Interviewer: The target is a DUF3850 domain-containing protein from Bacteria candidate phyla: MEIKKKCWPEFFEKFCSGERTLELRLADFDLKTGDTLVFEEYDPATKQYTGRSASFRCNKVEPSAQDPLRFYSAEDVRKHGFWLIELEKE

The starting antibody Fv, numbered sequentially along each chain, is: VH: QVQLQQSGPELVRPGVSVKISCKGSGYDFTKHDMHWVKQSHAKSLEWIGVFNPREDKTNYNQKFKGRATMTVDKSSSTAYMELARLTSEDSAIYYCARANGKYPFLDQLDYWGQGTSVTVSS VL: DIVLTQSPASLAVSLGQRATISCRASESLRLLSLQFLNWFQQKPGQPPKLLISAGSNLQSGVPARFIGSGSGTDFSLNIHPVEEDDTAMYFCQQILSSPITFGGGTKLEIK

A model of the two together, with the target as the first chain:
Amino acid sequence: MEIKKKCWPEFFEKFCSGERTLELRLADFDLKTGDTLVFEEYDPATKQYTGRSASFRCNKVEPSAQDPLRFYSAEDVRKHGFWLIELEKE
Amino acid sequence: QVQLQQSGPELVRPGVSVKISCKGSGYDFTKHDMHWVKQSHAKSLEWIGVFNPREDKTNYNQKFKGRATMTVDKSSSTAYMELARLTSEDSAIYYCARANGKYPFLDQLDYWGQGTSVTVSS
Amino acid sequence: DIVLTQSPASLAVSLGQRATISCRASESLRLLSLQFLNWFQQKPGQPPKLLISAGSNLQSGVPARFIGSGSGTDFSLNIHPVEEDDTAMYFCQQILSSPITFGGGTKLEIK
């Protein structure tokens, strides 16, 4: 299954180079090991997609009830939890 | 080289506010979360909150919510933390500390300001 | 809130020997292979300095004689051999959940 997500430019570069292989996302969508995440590069300063994208295989997906990102409401955290994801560029 | 320079010591009366500044240099200020930490006389460390300059989002420790206000001025690479309605329990050293930008969920506070001493006396 | 309990509160160690500082979390700090625990050193009159991230990852510029270990709820910082410059307070910190919390600190003295 292929799932599209925004990725900020500085993290997009690190994922593409292999320097960053871990991602944490609110689990308001279905995800399993073996799915593909397509990161679409999105600049929060301009609020626009840059036109770059890259595909990553989810080698491992682990659910979490904890919010290390710290910016979600308590309701969203309880309702969804998070996906902690190990990624490999396809 | 990364540096965080904080404003100088504050001596204030109970009931007033204090606003502490933290100027970042040597890195892209807008790509690193900024944390604020209180260190009381007993050496204990308390987290006040975090500011994400990418989306202008904050998260406050409930103990400080409603009294602490964190803001940034991106043009001057300066973070601010204002603490209102001060009491003697607020006498402490206040630090800013930046998060490492590699993994935002692994906030490795790799650089800290020198600290700002706040003394609340009647 | 996740409570971090450090022990001992203080210790005195002879130069060249081993210092061991313990940090116990009220709940597991592990997700996947990651341990959401950091160690800081704070010398008198200075801000905290990051020593160890993710339980065991040594920060750049920190001597290899600082060794973080442990997982889940039980973590330790070992300093071997202890040097004069190691006189400081040491804190563990969890970053798994908000609010971020710190241990109560351990004072290390060289006797």
């Amino acid at each position: 299954m292929e799932i599209k997500k925004k990725c900020w430019p500085e993290f997009f570069e690190k994922f593409c180079s292999g320097e960053r292989t871990l991602e944490l996302r609110l689990a308001d969508f279905d995800l399993k090991t073996g799915d593909t995440l397509v990161f679409e590069e999105y600049d929060p300063a301009t609020k626009q997609y840059t036109g770059r994208s890259a595909s990553f295989r989810c080698n491992k997906v682990e659910p979490s009830a904890q919010d290390p990102l710290r910016f979600y409401s308590a309701e969203d955290v309880r309702k969804h939890g998070f996906w902690l994801i190990e990624l490999e560029k396809e | 080289q990364v540096q965080l320079q904080q404003s100088g010591p504050e001596l204030v009366r109970p009931g007033v506010s204090v606003k502490i500044s933290c100027k970042g240099s040597g890195y892209d200020f807008t790509k690193h979360d900024m944390h604020w930490v209180k260190q009381s006389h007993a050496k204990s460390l308390e987290w006040i909150g975090v500011f994400n300059p990418r989306e202008d989002k904050t998260n406050y420790n409930q103990k400080f919510k409603g009294r602490a206000t964190m803001t940034v001025d991106k043009s001057s690479s300066t973070a601010y933390m204002e603490l209102a309605r001060l009491t003697s329990e607020d006498s402490a050293i206040y630090y800013c500390a930046r998060a490492n930008g590699k993994y935002p969920f692994l906030d490795q506070l790799d650089y800290w300001g020198q600290g700002t001493s706040v003394t609340v006396s009647s | 809130d996740i409570v971090l309990t450090q022990s001992p509160a203080s210790l005195a160690v002879s130069l060249g020997q081993r210092a061991t500082i313990s940090c116990r979390a009220s709940e597991s700090l592990r997700l996947l292979s990651l341990q959401f625990l950091n160690w800081f050193q704070q010398k008198p009159g200075q801000p905290p300095k990051l020593l160890i991230s993710a339980g065991s990852n040594l920060q750049s510029g920190v001597p290899a004689r600082f060794i973080g270990s442990g997982s889940g709820t039980d973590f330790s910082l070992n300093i071997h051999p202890v040097e004069e410059d190691d006189t400081a307070m040491y804190f563990c910190q969890q970053i798994l959940s908000s609010p971020i919390t710190f241990g109560g600190g351990t004072k290390l003295e060289i006797k």

Designer: All structures and outcomes here are computed rather than measured, with binding judged by a prediction model's score for the interface.

Interviewer: The first round is heavy-chain K57→A + light-chain I95→Y. K57 rests against target F71, and I95 hydrogen-bonds to target R70 through a backbone contact. What happens?

Designer: The variant is far inferior by the score. It has no reliable pose, so neither swap can be singled out, and the starting design remains the template.

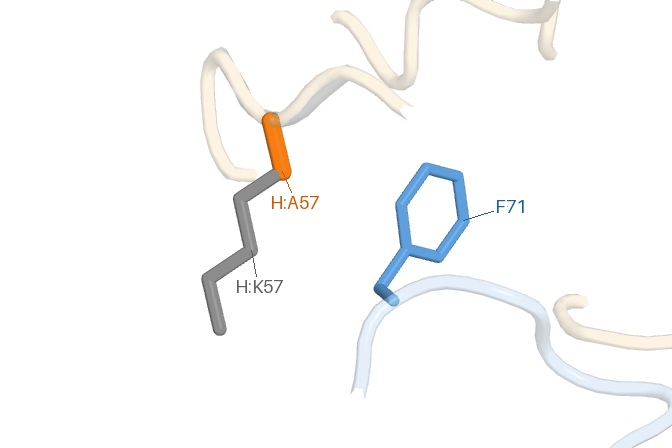
Heavy-chain K57→A near target F71, with the variant laid onto the earlier pose, the old side chain gray, the new orange and target residues blue. The close-ups each come from a single predicted structure, whose polar contacts are dashed; only those that persist from model to model count as bonds in the text.

Interviewer: Next is light-chain L32→K + I95→V. L32 lies against target K60, E62 and L84, with a backbone hydrogen bond to E62.

Designer: By the score, this is far inferior, and the model cannot place it convincingly. Both variants altering I95 fare badly, which suggests that isoleucine matters, though each includes another swap.

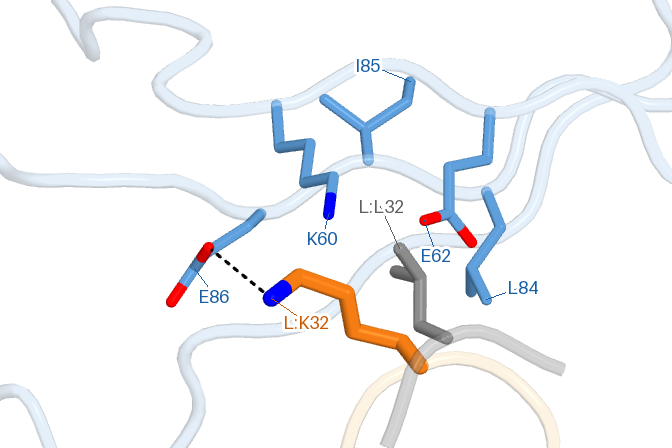
Light-chain L32→K with target K60, E62, L84, I85 and E86.

Interviewer: What about heavy-chain Y103→K + light-chain S98→G? Y103 meets target R20 and L22, while S98 grazes D67 and R70.

Designer: That comes out far inferior, with no dependable pose. Losing the ring's broad surface against target L22 could be responsible, but the glycine may contribute.

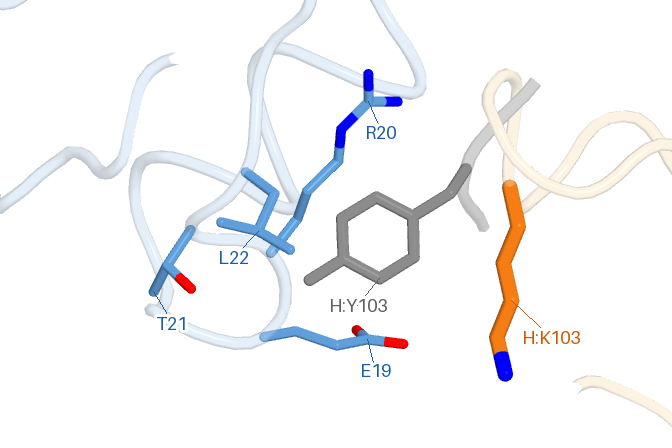
Heavy-chain Y103→K with target E19, R20, T21 and L22.

Interviewer: Then heavy-chain V50→A + light-chain S97→A. V50 contacts target F71, and S97 brushes Q66 and D67.

Designer: The score is essentially level, so the template stays. A50 still reaches F71 and A97 still brushes Q66, so smaller side chains seem tolerable here.

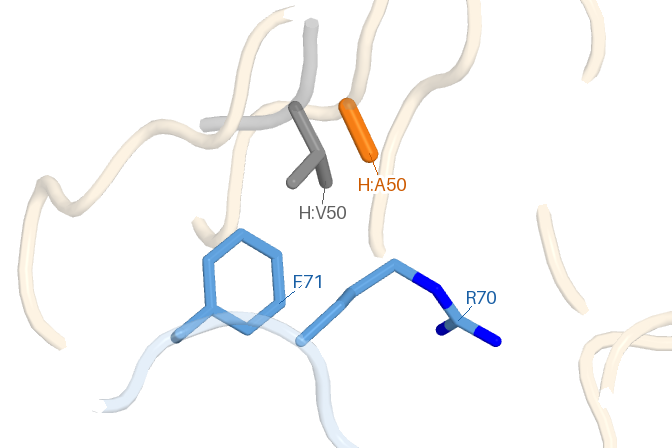
Heavy-chain V50→A with target R70 and F71.

Interviewer: And light-chain L96→Y + S98→G, where L96 sits against target Q66?

Designer: It is inferior by the score. Y96 still meets Q66, while G98 makes no lasting contact. Target Q66 trades a hydrogen bond with light-chain E27 for one with S97, and light-chain F36 leaves target P68. That rearrangement may be the cost.

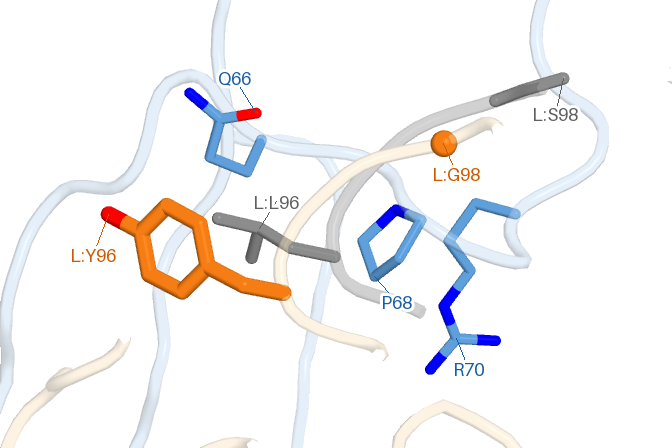
Light-chain L96→Y + S98→G with target Q66, P68 and R70.

Interviewer: Now heavy-chain N52→V + Y103→M. N52 touches target F71, and Y103 lies on R20 and L22.

Designer: The score rates it far inferior, and no trustworthy pose emerges. Neither the lysine nor the methionine variant holds up, hinting that position 103 needs its ring, although neither isolates it.

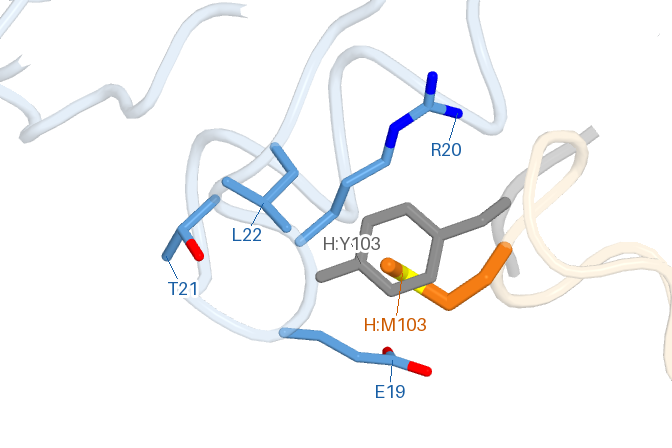
Heavy-chain Y103→M with target E19, R20, T21 and L22.

Interviewer: How does heavy-chain N100→D + P104→D fare? In CDR-H3, N100 has no consistent target contact, and P104 nestles against target F11 and R20.

Designer: This pair is superior by the score and becomes the template. D104 keeps F11, adds L69 and forms a salt bridge with R20. That attraction plausibly outweighs the like charge of nearby target E23. D100 stays clear of the target, but could help indirectly.

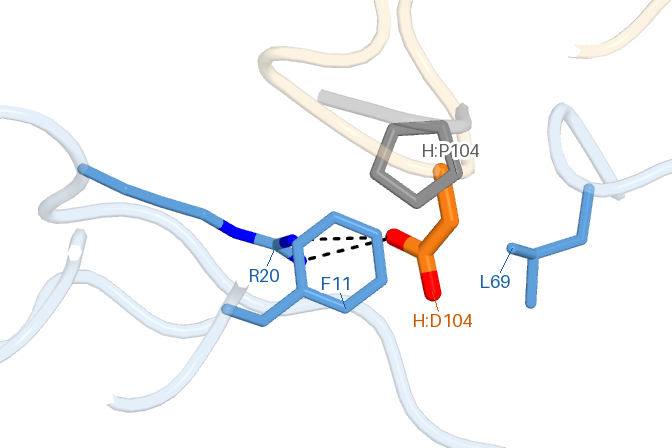
Heavy-chain P104→D with target F11, R20 and L69.

Interviewer: From there comes heavy-chain N52→A + D104→T, changing a contact with target F71 and the new partner of R20.

Designer: The result is far inferior. A52 still touches F71, but T104 retains only F11, losing L69 and the salt bridge. That supports a role for the negative charge, though both variants replacing N52 also do poorly.

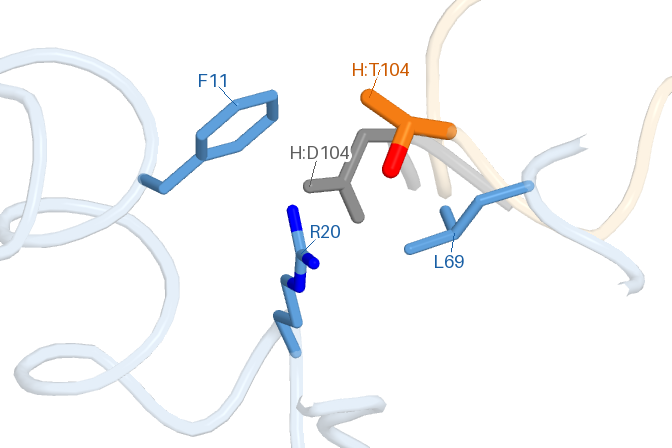
Heavy-chain D104→T with target F11, R20 and L69.

Interviewer: Next, heavy-chain D107→P + D110→A. D107, originally salt-bridged to target R70, only skims it in this template, and D110 has no regular target contact.

Designer: Superior by the score, so both swaps carry forward. P107 settles against target L69, which heavy-chain D104 and F105 leave, and A110 remains out of contact. Heavy-chain K102 gains target K14 and a hydrogen bond to the E19 backbone, while R54 gains P44. Proline may stiffen CDR-H3 in a useful shape, but the alanine could share the credit.

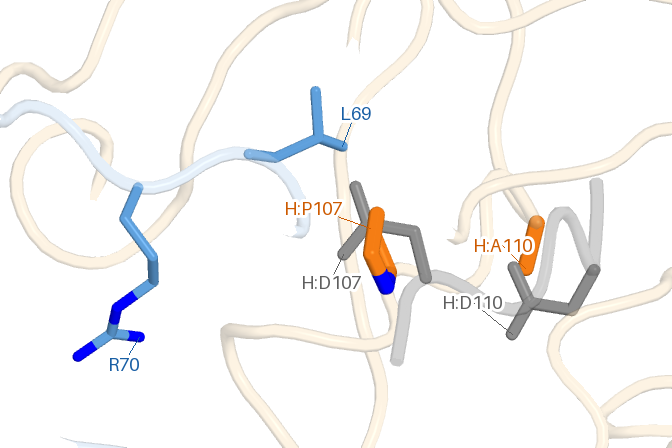
Heavy-chain D107→P + D110→A with target L69 and R70.

Interviewer: What of heavy-chain G101→M + light-chain S97→D? G101 lightly touches target F11 and K14, and S97 does the same with Q66 and D67.

Designer: By the score, it falls far below the template. M101 finds no stable contact, and D97 presses against Q66. Heavy-chain K102 loses target K14 and P107 loses L69, so CDR-H3 may shift. An aspartate near target D67 might also be unwelcome.

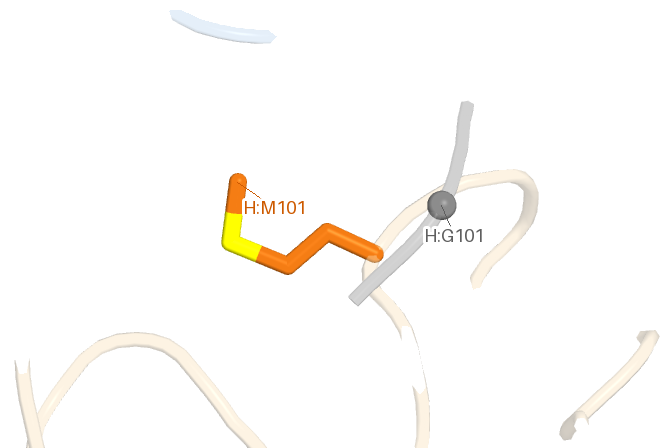
Heavy-chain G101→M, with no target residue close enough to draw.

Interviewer: Then heavy-chain R54→M + K102→Y. R54 contacts target W8 and P44 and forms a salt bridge with E10. K102 lies along K14 and E19, with hydrogen bonds involving backbone atoms to E19 and R20.

Designer: This one is inferior. M54 keeps W8 and P44 but cannot form the salt bridge, and Y102 merely grazes F11. These acidic surroundings probably suit positive side chains better.

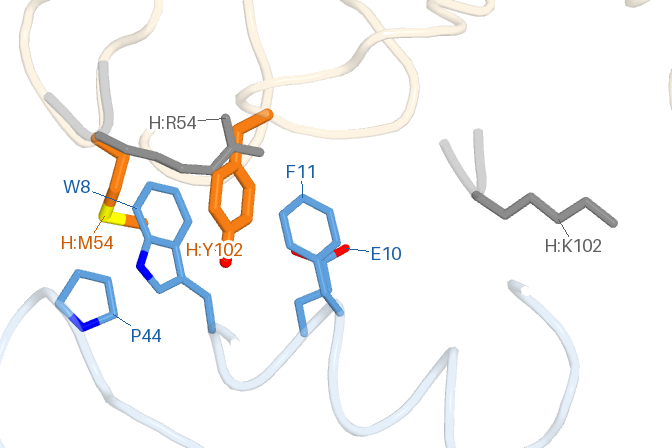
Heavy-chain R54→M + K102→Y with target W8, E10, F11 and P44, the old binder laid onto the new pose.

Interviewer: And heavy-chain V50→F + G101→V, with V50 on target F71 and G101 just reaching F11 and K14?

Designer: The score marks it far inferior. F50 contacts both R70 and F71, while V101 skims E10, F11 and K14. Heavy-chain N59 loses target F71 and P107 loses L69. Added bulk at either site could be distorting the fit.

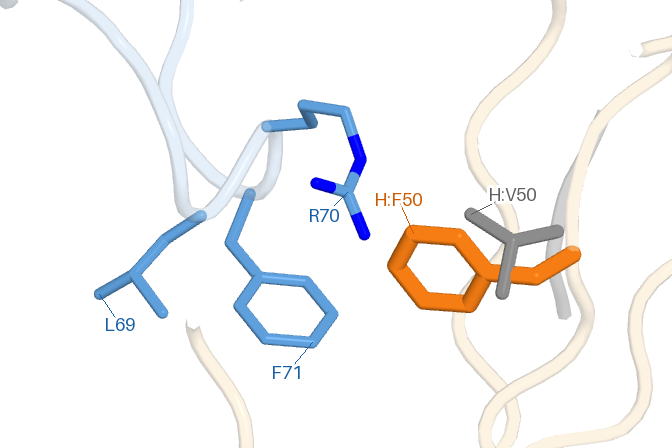
Heavy-chain V50→F with target L69, R70 and F71.

Interviewer: Now heavy-chain G101→A + light-chain F36→Y. That same glycine changes alongside a ring resting on target P68.

Designer: Far inferior by the score. Both new residues keep the old contacts, but heavy-chain K102 no longer lies against target K14 and E19. Every G101 replacement does badly, so the loop may need glycine's backbone freedom, although each comes with a second swap.

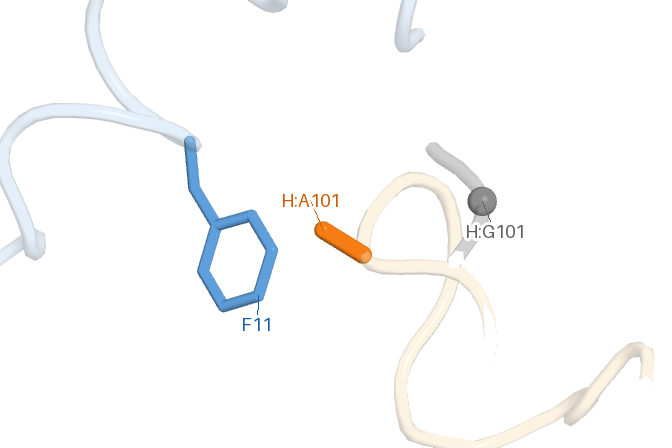
Heavy-chain G101→A beside target F11.

Interviewer: What happens with heavy-chain K31→R + K57→I? K31 touches target E10, and K57 leans on F71.

Designer: The pair is superior by the score and becomes the template. R31 forms a salt bridge with E10 and also reaches P9. I57 stays on F71, while heavy-chain V50, N52 and N59 leave it, and W47 and V50 pick up target R70. Arginine's broad charged tip and isoleucine's nonpolar surface both seem well matched, so either could explain the gain.

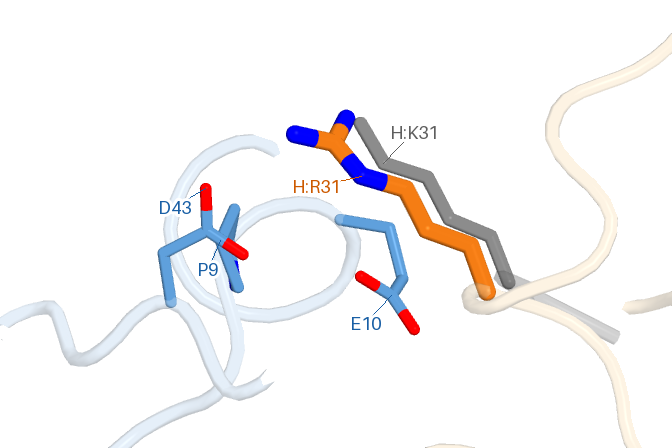
Heavy-chain K31→R with target P9, E10 and D43.

Interviewer: Next is light-chain S33→Y + I100→S. S33 brushes target L22, and I100 lies against R70.

Designer: That proves far inferior. Y33 rests on L22, but S100 loses hold of the target, and heavy-chain R31 and K102 lose P9 and K14. Serine may be too short to support R70, or the tyrosine may nudge the pose.

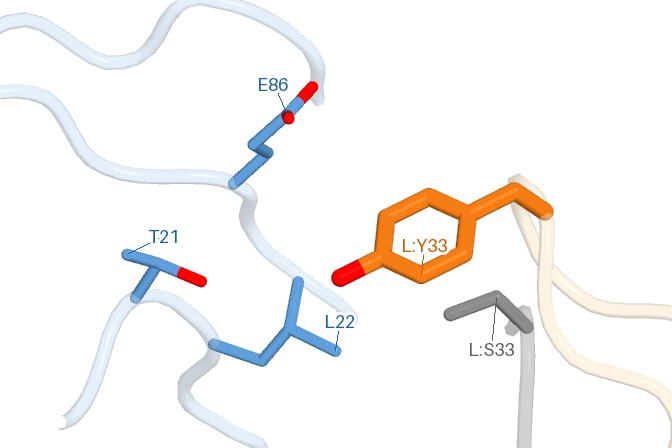
Light-chain S33→Y with target T21, L22 and E86.

Interviewer: Which design is best overall?

Designer: The one carrying heavy-chain K31→R + K57→I + N100→D + P104→D + D107→P + D110→A, with the light chain unchanged. It is far superior to the start by the score, and its predicted interface is confident: VH: QVQLQQSGPELVRPGVSVKISCKGSGYDFTRHDMHWVKQSHAKSLEWIGVFNPREDITNYNQKFKGRATMTVDKSSSTAYMELARLTSEDSAIYYCARADGKYDFLPQLAYWGQGTSVTVSS VL: DIVLTQSPASLAVSLGQRATISCRASESLRLLSLQFLNWFQQKPGQPPKLLISAGSNLQSGVPARFIGSGSGTDFSLNIHPVEEDDTAMYFCQQILSSPITFGGGTKLEIK

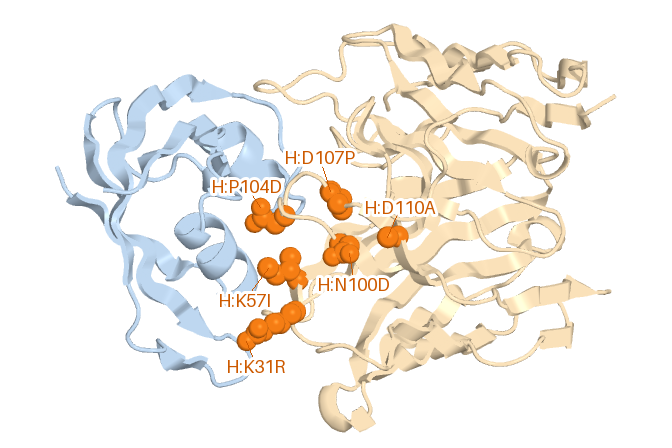
The final complex, with the target pale blue, the binder pale orange and side chains that differ from the start as orange spheres.

Interviewer: So what does this target want from a binder?

Designer: The predictions favor complementary charges around a nonpolar center. Heavy-chain R31 and R54 pair with target E10, D104 pairs with R20, and K102 hydrogen-bonds to the E19 backbone. Heavy-chain Y103 and F105 put rings on target L22, with F105 extending to L24, P68 and L69, while I57 meets F71. Light-chain L31, L32, L34 and F36 cover the patch around target L22, P68 and L84, and I95 and I100 attend to R70.

In CDR-H3, the predictions also favor glycine at 101 and proline at 107, the latter alongside A110. They discourage removing those paired charges, replacing heavy-chain N52, Y103 or light-chain I95, shrinking light-chain I100, or adding bulk at heavy-chain 50. Since every swap comes in a pair, these preferences remain inferences.